# Side-chain replacements in a nanobody designed against a hemerythrin-like protein

Target, a hemerythrin-like domain-containing protein from Peptoclostridium: MLIWKDSYSVGVEAIDKQHKVLFEIGNDIASAMKSDKDDKYDDIMYMLEELIDYTEYHFSFEEEMLEKNGLPLSDKHLEQHRFFIDKLTEKKSDEIDESQGETLNELFGFVTDWIVTHILSTDKEYQAPLNGKGVF

Starting nanobody (VHH): QVQLVETGGGLVQPGGSLRLSCTASGFTLSSYLVTWYRQAPGKQRELVAVISRRGRFINYTDSVRGRFTISRDNTKNMVYLQMNSLKPEDTAVYYCNVIRLKSWGQGTQVTVSS

Folding the sequences together gives this model.
Amino acid sequence: MLIWKDSYSVGVEAIDKQHKVLFEIGNDIASAMKSDKDDKYDDIMYMLEELIDYTEYHFSFEEEMLEKNGLPLSDKHLEQHRFFIDKLTEKKSDEIDESQGETLNELFGFVTDWIVTHILSTDKEYQAPLNGKGVF
Amino acid sequence: QVQLVETGGGLVQPGGSLRLSCTASGFTLSSYLVTWYRQAPGKQRELVAVISRRGRFINYTDSVRGRFTISRDNTKNMVYLQMNSLKPEDTAVYYCNVIRLKSWGQGTQVTVSS
């Protein structure tokens, strides 16, 4: 389970709200994985699609905010975004079902680790520059 | 093949209302998160509102929160932007977009003028 902590804030309200939505979707996936429902894998695949959609929206929002404030979006940041989307798309296409529960757990571990790492390293780097431009 | 069409723009007085519509051909819009953007003359395009596939996640830029409402009717394959209490600073071309498909419409002009 992803538990939001105040230390995860990047000091920009709009970004923090989006990070919380990413946590919410991730936690929905975690809850569905613990379910004994017959259709849980279909539900989980749908939730991964929602995560991909929202992540791409979130990346677009960050890029726009940085551009409007004259702040560079590094090649590293773009590569991290591309890597995450590519990895999610690759794993979704691997035809996950109940016989592949271990593969799904590995994918979820990747998702949760990436979300927290992205917040704590990459997005945190923009807190001081954005706050310096008056963006909170 | 893939096409988004915005309609519902026009000239309106400050305080007035407009309802924009986004329709799709060549794909099922209900399968995607949809965003509305706007671009005023001489300014960069900005995000206005977002709605997820089933409407579970909705957000707005601060300047429109409380005045604009994004919604969708997946049985009609449509997304809407209800714009109330319009201000001159809302004057722009409004576009709907599906980020995952990199698909944009041609836009609809909204002009708020006294």

The site is helical. It combines acidic target residues (E24, D28, E49, E50, D53, E56) with aliphatic ones (V21, I25, I52) and the tyrosines Y46, Y54 and Y57. The starting binder meets it with all three CDR loops and part of its framework. Residues are numbered sequentially along each chain, not by an antibody scheme.

All structures and binding effects described here come from computation, not measurement. Each mutant is compared with its parent, the best design up to that point.

## S31N and F57L

S31N with F57L, compared with the parent, is predicted to reduce affinity for the target sharply. In the parent, binder S31 in CDR1 only grazes target D53, whereas binder F57 in CDR2 lies against target V21, E24, I25 and E50. Leucine keeps the hydrophobic character but lacks the broad, flat ring. The mutant cannot be placed reliably on the target, and this pair alone does not show which replacement is responsible. Neither is kept.

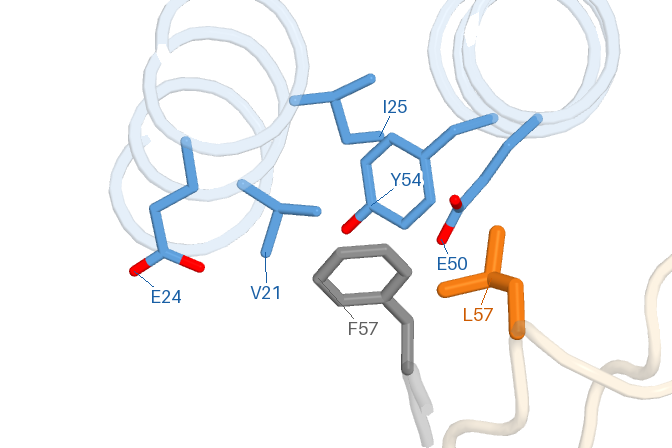
F57L beside target V21, E24, I25, E50 and Y54, with the old side chain in gray, the new one in orange and target residues in blue. Here and below, any dashes link polar atoms that lie close in one sampled model; a bond that most other predictions lack is treated as absent in the text.

## L33W and R54M

Predicted affinity for the L33W/R54M mutant is severely compromised. Binder L33 in CDR1 normally rests against target D53, Y54 and Y57, with its backbone hydrogen-bonded to D53. Binder R54 in CDR2 both packs against and hydrogen-bonds to target Y46. Tryptophan may be too bulky for the first position, and methionine lacks arginine's hydrogen-bond donors at the second. No dependable model of the complex emerges to distinguish these explanations, and the parent stands.

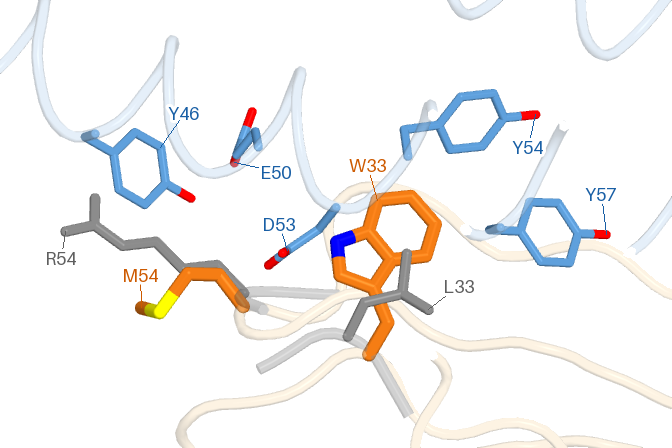
L33W and R54M with target Y46, E50, D53, Y54 and Y57.

## F57L

The F57L mutant shows much poorer predicted binding, again without a well-defined position on the target. This replacement is therefore sufficient for a loss like that seen when it accompanies S31N. A branched aliphatic side chain apparently cannot stand in for the ring over target V21, I25 and the nonpolar stems of E24 and E50. The binder retains F57.

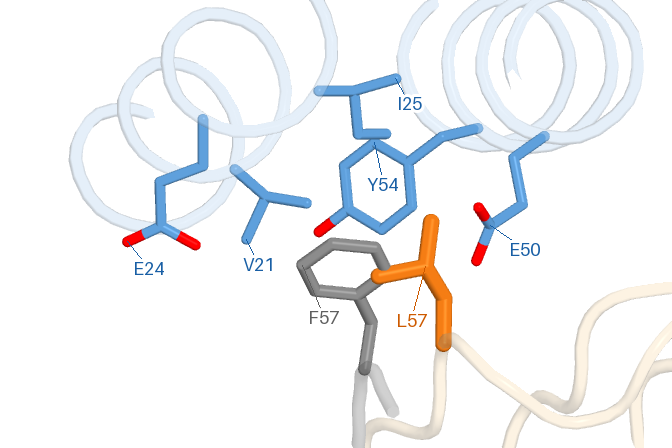
F57L with target V21, E24, I25, E50 and Y54.

## Y32K and V50F

When Y32K and V50F are introduced into the parent, modelled binding is greatly weakened. Binder Y32 in CDR1 has only marginal contact with target D53, while binder V50 in CDR2 sits against target Y57. That tyrosine also touches binder L33, L47 and I99, so a phenylalanine could crowd an already occupied space. Losing the ring at binder position 32 might also disturb CDR1. The mutant's placement is too uncertain to test either idea, and both replacements are dropped.

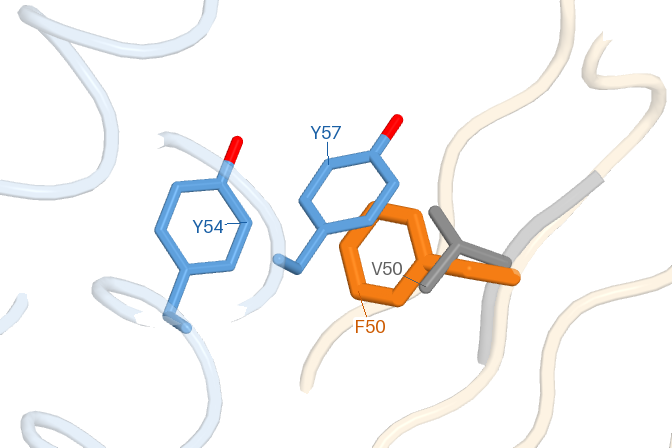
V50F with target Y54 and Y57.

## F57M

F57M, compared with the parent, is predicted to reduce affinity. Binder M57 gives up the ring's contacts with target V21, E24, I25 and E50 and settles against target Y54. Elsewhere, binder R54 and R100 gain salt bridges to target E49 and E56, respectively, but binder L33, R53 and I99 lose packing against target Y57, Y46 and E56. The flexible methionine seems to hold CDR2 on its patch less well than a ring, and the added ion pairs do not compensate. The parent is unchanged.

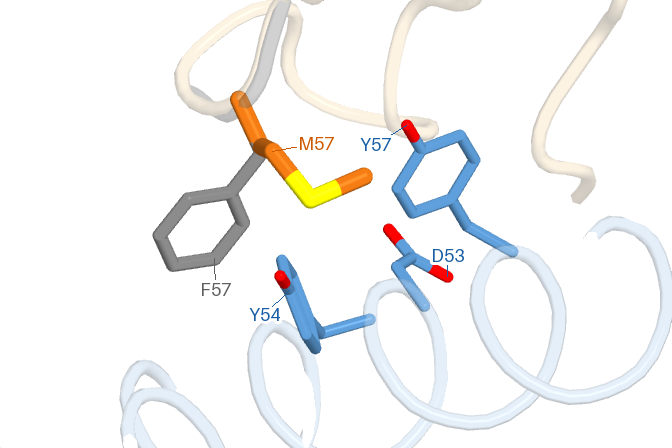
F57M with target D53, Y54 and Y57, the old binder being laid onto the new pose.

## S31G and N59H

Computed affinity for the S31G/N59H mutant is strongly compromised. Both positions are peripheral in the parent: binder S31 just reaches target D53, and binder N59 in CDR2 just reaches target Y57. These slight contacts do not explain the result, and the mutant yields no trustworthy bound structure. Glycine could loosen CDR1, or histidine could fit poorly at the edge of the site. Neither is carried forward.

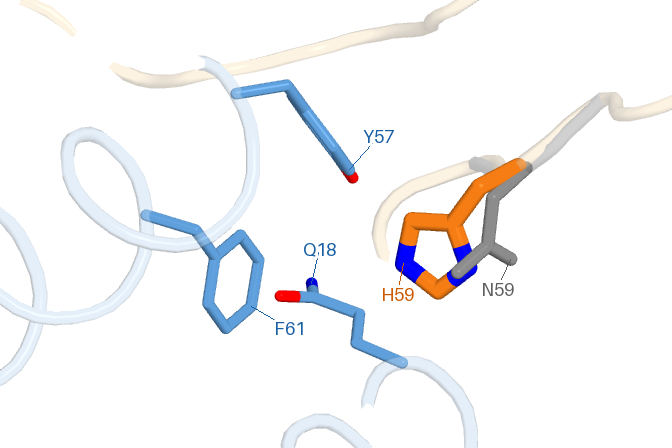
N59H with target Q18, Y57 and F61, the mutant being laid onto the earlier design's pose.

## S52T and F57Y

The S52T/F57Y mutant shows better predicted binding and becomes the parent. In CDR2, binder S52 scarcely meets target E50, whereas T52 hydrogen-bonds to it and packs against both E50 and target Y54. Threonine keeps the hydroxyl and adds a methyl group, which plausibly fills space there. Binder Y57 maintains ring contacts with target E24, I25 and E50, loses V21, and reaches D28 with a hydrogen bond.

Nearby, binder R54 gains a salt bridge to target E49 and binder R56 packs against target M47, while binder R100 loses its salt bridge to E49. The gain belongs to the pair and cannot be assigned to either replacement.

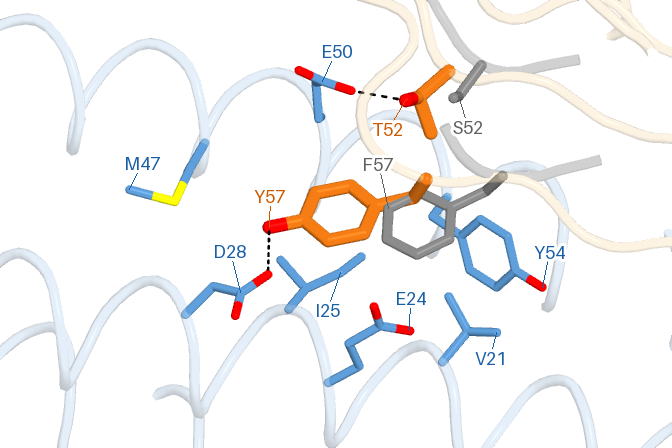
S52T and F57Y with target V21, E24, I25, D28, M47, E50 and Y54.

## R53Q

When R53Q is introduced into the parent, predicted binding is improved, and the replacement is kept. Binder R53 in CDR2 packs against target E49 and forms a salt bridge with D53. Q53 instead hydrogen-bonds to target D53 and lies against Y46 and E50. The model also gains a hydrogen bond from the binder L33 backbone to target D53, a salt bridge from binder R54 to target E50, and contact between binder Y57 and target V21, although binder T52 loses its contacts.

Removing a positive charge can thus be favorable even on an acidic surface. The shorter, neutral amide may fit this spot better while still offering the aspartate a donor.

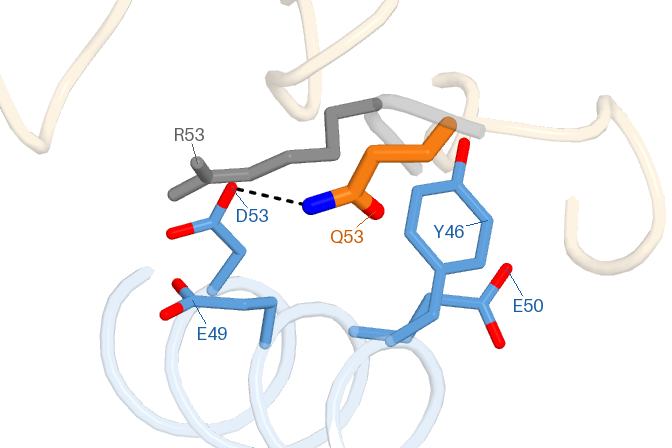
R53Q with target Y46, E49, E50 and D53.

## Y57F

Y57F, compared with the parent, is predicted to enhance affinity. Restoring the binder's phenylalanine removes the hydrogen bond to target D28, but the ring keeps V21, E24 and I25 and regains E50. Binder R56 takes over from R54 as the salt-bridge partner of target E50, and the packing of binder Q53 shifts from target E50 to D53.

The ring appears to matter more than the hydroxyl, whose hydrogen bond may not repay the cost of shedding water. This hints that S52T contributed to the earlier paired gain, although position 53 has since changed. The new parent carries T52, Q53 and F57.

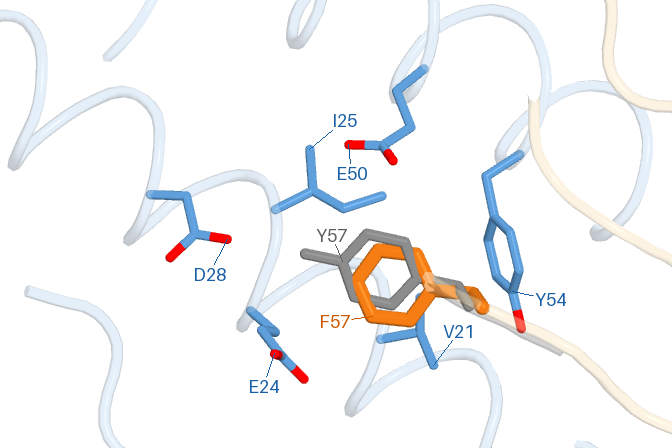
Y57F with target V21, E24, I25, D28, E50 and Y54.

## R54I and F57P

Predicted affinity for the R54I/F57P mutant is heavily compromised, and no convincing complex is obtained. The pair removes the binder arginine that lies against target Y46 and the ring that covers target V21, E24, I25 and E50. Proline also restricts the backbone and could reshape CDR2. The loss is consistent with a need for an aromatic residue at binder position 57, but R54I may contribute. Both are discarded.

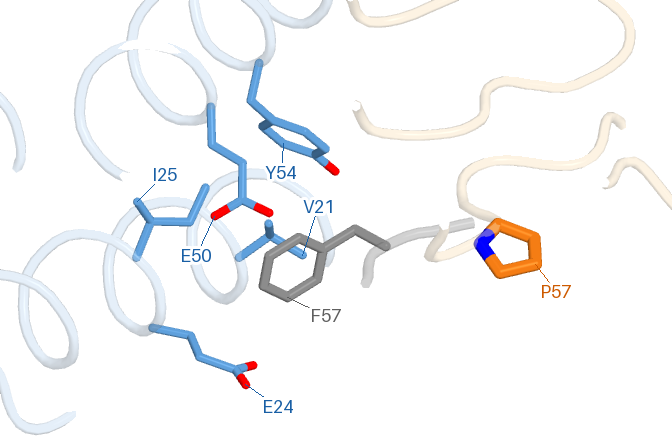
F57P with target V21, E24, I25, E50 and Y54, the mutant being laid onto the earlier design's pose.

## S31N

The S31N mutant shows essentially unchanged predicted binding. Like the serine, binder N31 only brushes target D53, so one small polar side chain seems as suitable as another at this edge. The result supports F57L as the main cause of the loss when the two were combined. The parent keeps S31.

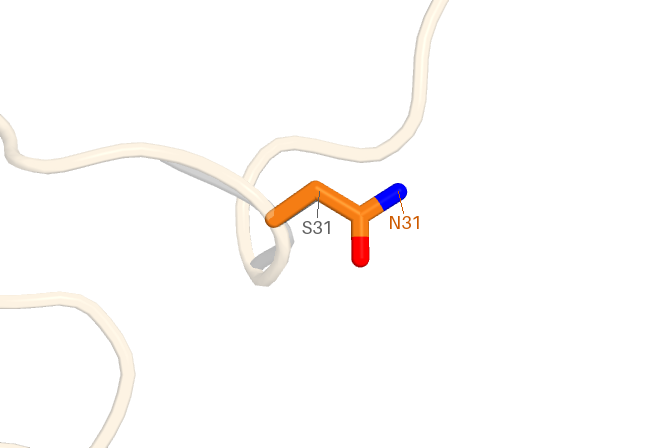
S31N, with no target residue close enough to be drawn.

## L33I and Q53R

When L33I and Q53R are introduced into the parent, computed binding is markedly weakened, and the binder's placement becomes unreliable. Both original residues engage target D53. Binder L33 does so through its backbone and side chain while also touching target Y54 and Y57. Binder Q53 hydrogen-bonds to D53 and to the backbone of target E49. Isoleucine branches closer to the main chain than leucine and arginine is longer than glutamine, so either could upset this arrangement. Neither is retained.

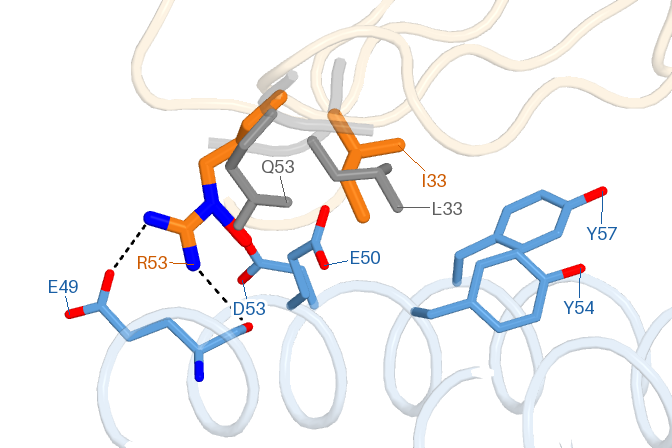
L33I and Q53R with target E49, E50, D53, Y54 and Y57.

## Q53K

Q53K, compared with the parent, is predicted to reduce affinity substantially. Binder K53 forms a salt bridge with target E49 and packs against Y46 and E50, but glutamine's hydrogen bonds to target D53 and the E49 backbone disappear. The bond between the binder L33 backbone and target D53 is lost too. Hydrogen bonding around this aspartate seems to be worth more than the new ion pair, and Q53 stays.

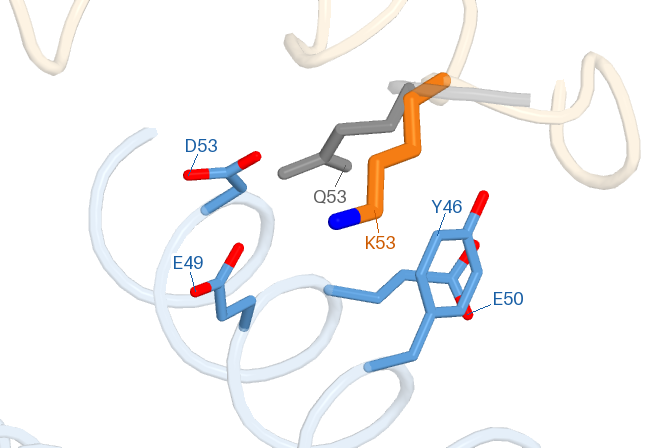
Q53K with target Y46, E49, E50 and D53.

## Q53R

Modelled affinity for Q53R is compromised, though less than for Q53K. Binder R53 exchanges the amide's hydrogen bonds for salt bridges to target E49 and D53, and packs against Y46 and E49. Binder R56 also gains a salt bridge to target E24, yet the neutral glutamine is still favored and is retained.

Unlike lysine, arginine stays engaged with target D53, which may explain the smaller penalty. The larger loss for L33I/Q53R suggests that isoleucine adds a cost, at least in that combination.

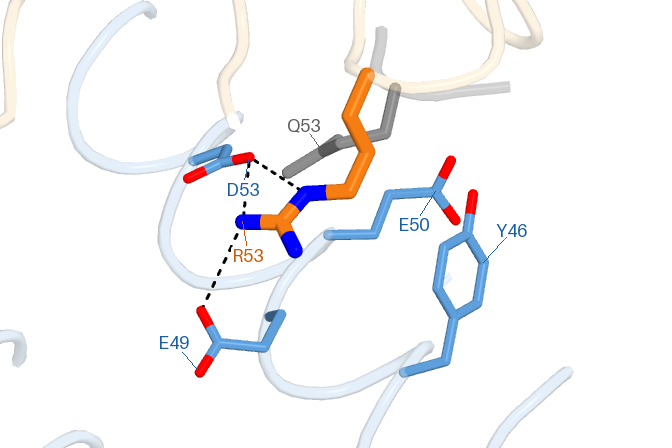
Q53R with target Y46, E49, E50 and D53.

## S31H

The S31H mutant shows about the same predicted binding as the parent. Whereas serine hardly engages the target, binder H31 packs against target Y46 and hydrogen-bonds to E49. The backbones of binder S30 and L47 gain hydrogen bonds to target Y46 and E64, respectively, and binder E46 pairs with target K68. However, binder R56 and F57 both lose target E50, and binder Q53 no longer packs against target D53. New peripheral contacts appear to be offset by losses in CDR2, and the replacement is not adopted.

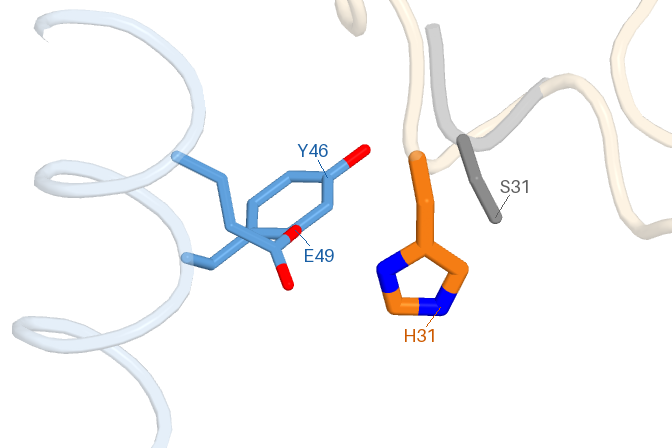
S31H with target Y46 and E49.

## R56D

When R56D is introduced into the parent, predicted binding is weakened. Binder R56 in CDR2 forms salt bridges with target D28 and E50, and aspartate puts a negative charge near those same carboxylates. Binder F57 also loses contact with target E50, and binder R100 with target I52, despite some gains for binder S30 and Q53. Exchanging attraction for repulsion is the likely cause, and R56 is kept.

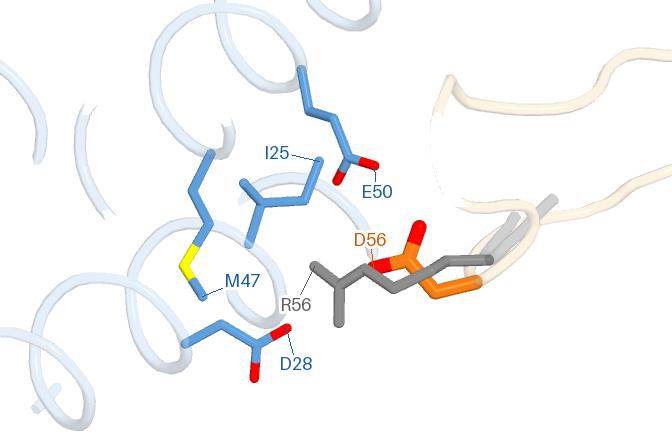
R56D with target I25, D28, M47 and E50.

## F57M with T52 and Q53 present

F57M, compared with the current parent, is predicted to reduce affinity. This time binder M57 remains against target V21 and E24, but it does not reach I25 or E50. Binder Q53 picks up contact with target E50 without making good the loss. As in the starting background, methionine seems to cover the patch less effectively than a ring, and the parent is retained.

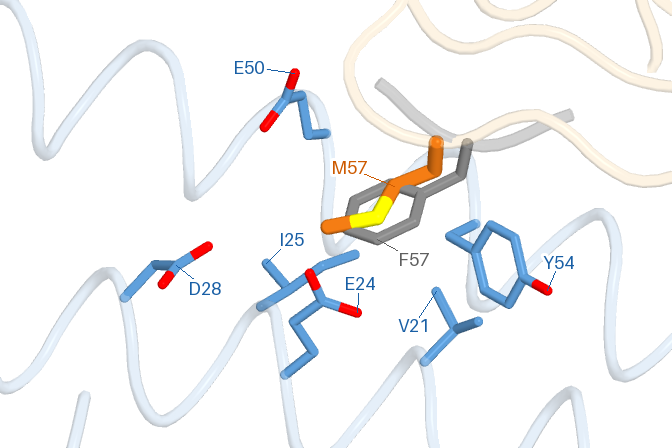
F57M with target V21, E24, I25, D28, E50 and Y54.

## The resulting design

The best design is the one obtained after Y57F. It differs from the start by S52T and R53Q, and it is predicted to bind far better, with a confidently modelled interface.

Final sequence: QVQLVETGGGLVQPGGSLRLSCTASGFTLSSYLVTWYRQAPGKQRELVAVITQRGRFINYTDSVRGRFTISRDNTKNMVYLQMNSLKPEDTAVYYCNVIRLKSWGQGTQVTVSS

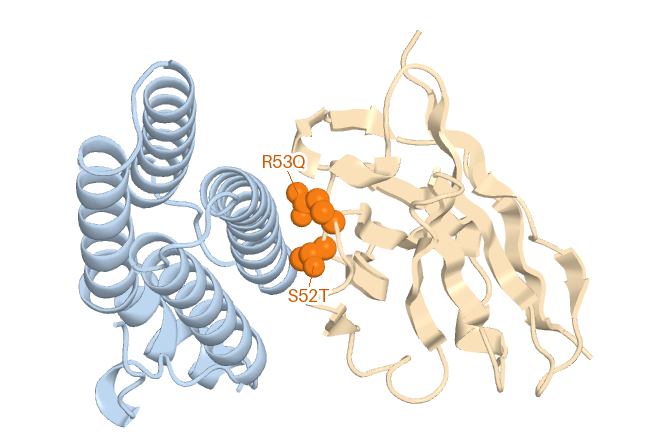
The whole final complex, with the target in pale blue, the binder in pale orange and the side chains that differ from the start as orange spheres.

## What the predictions favor at this site

CDR2 holds the clearest preferences. Binder position 57 favors an aromatic ring over target V21, E24, I25 and E50, with phenylalanine ahead of tyrosine in the direct comparison. Position 53 favors a neutral amide that hydrogen-bonds to target D53 and the E49 backbone, while position 56 favors arginine over aspartate beside target D28 and E50. Threonine at binder position 52 packs against target Y54 and probably helps, although it is never tested alone.

Binder L33, L47, V50 and I99 provide aliphatic packing around target Y57. Binder R54 lies against target Y46, and R100 in CDR3 forms salt bridges with target E49 and D53. These roles rest on modelled contacts and, for L33, V50 and R54, on unfavorable double mutants. Peripheral binder position 31 accepts asparagine or histidine without a predicted gain.

The predictions argue against leucine or methionine at binder position 57, lysine or arginine at 53 and negative charge at 56, and they suggest caution with added bulk near target Y57. Despite the acidity of this surface, they favor close packing and well-placed hydrogen bonds over simply adding salt bridges.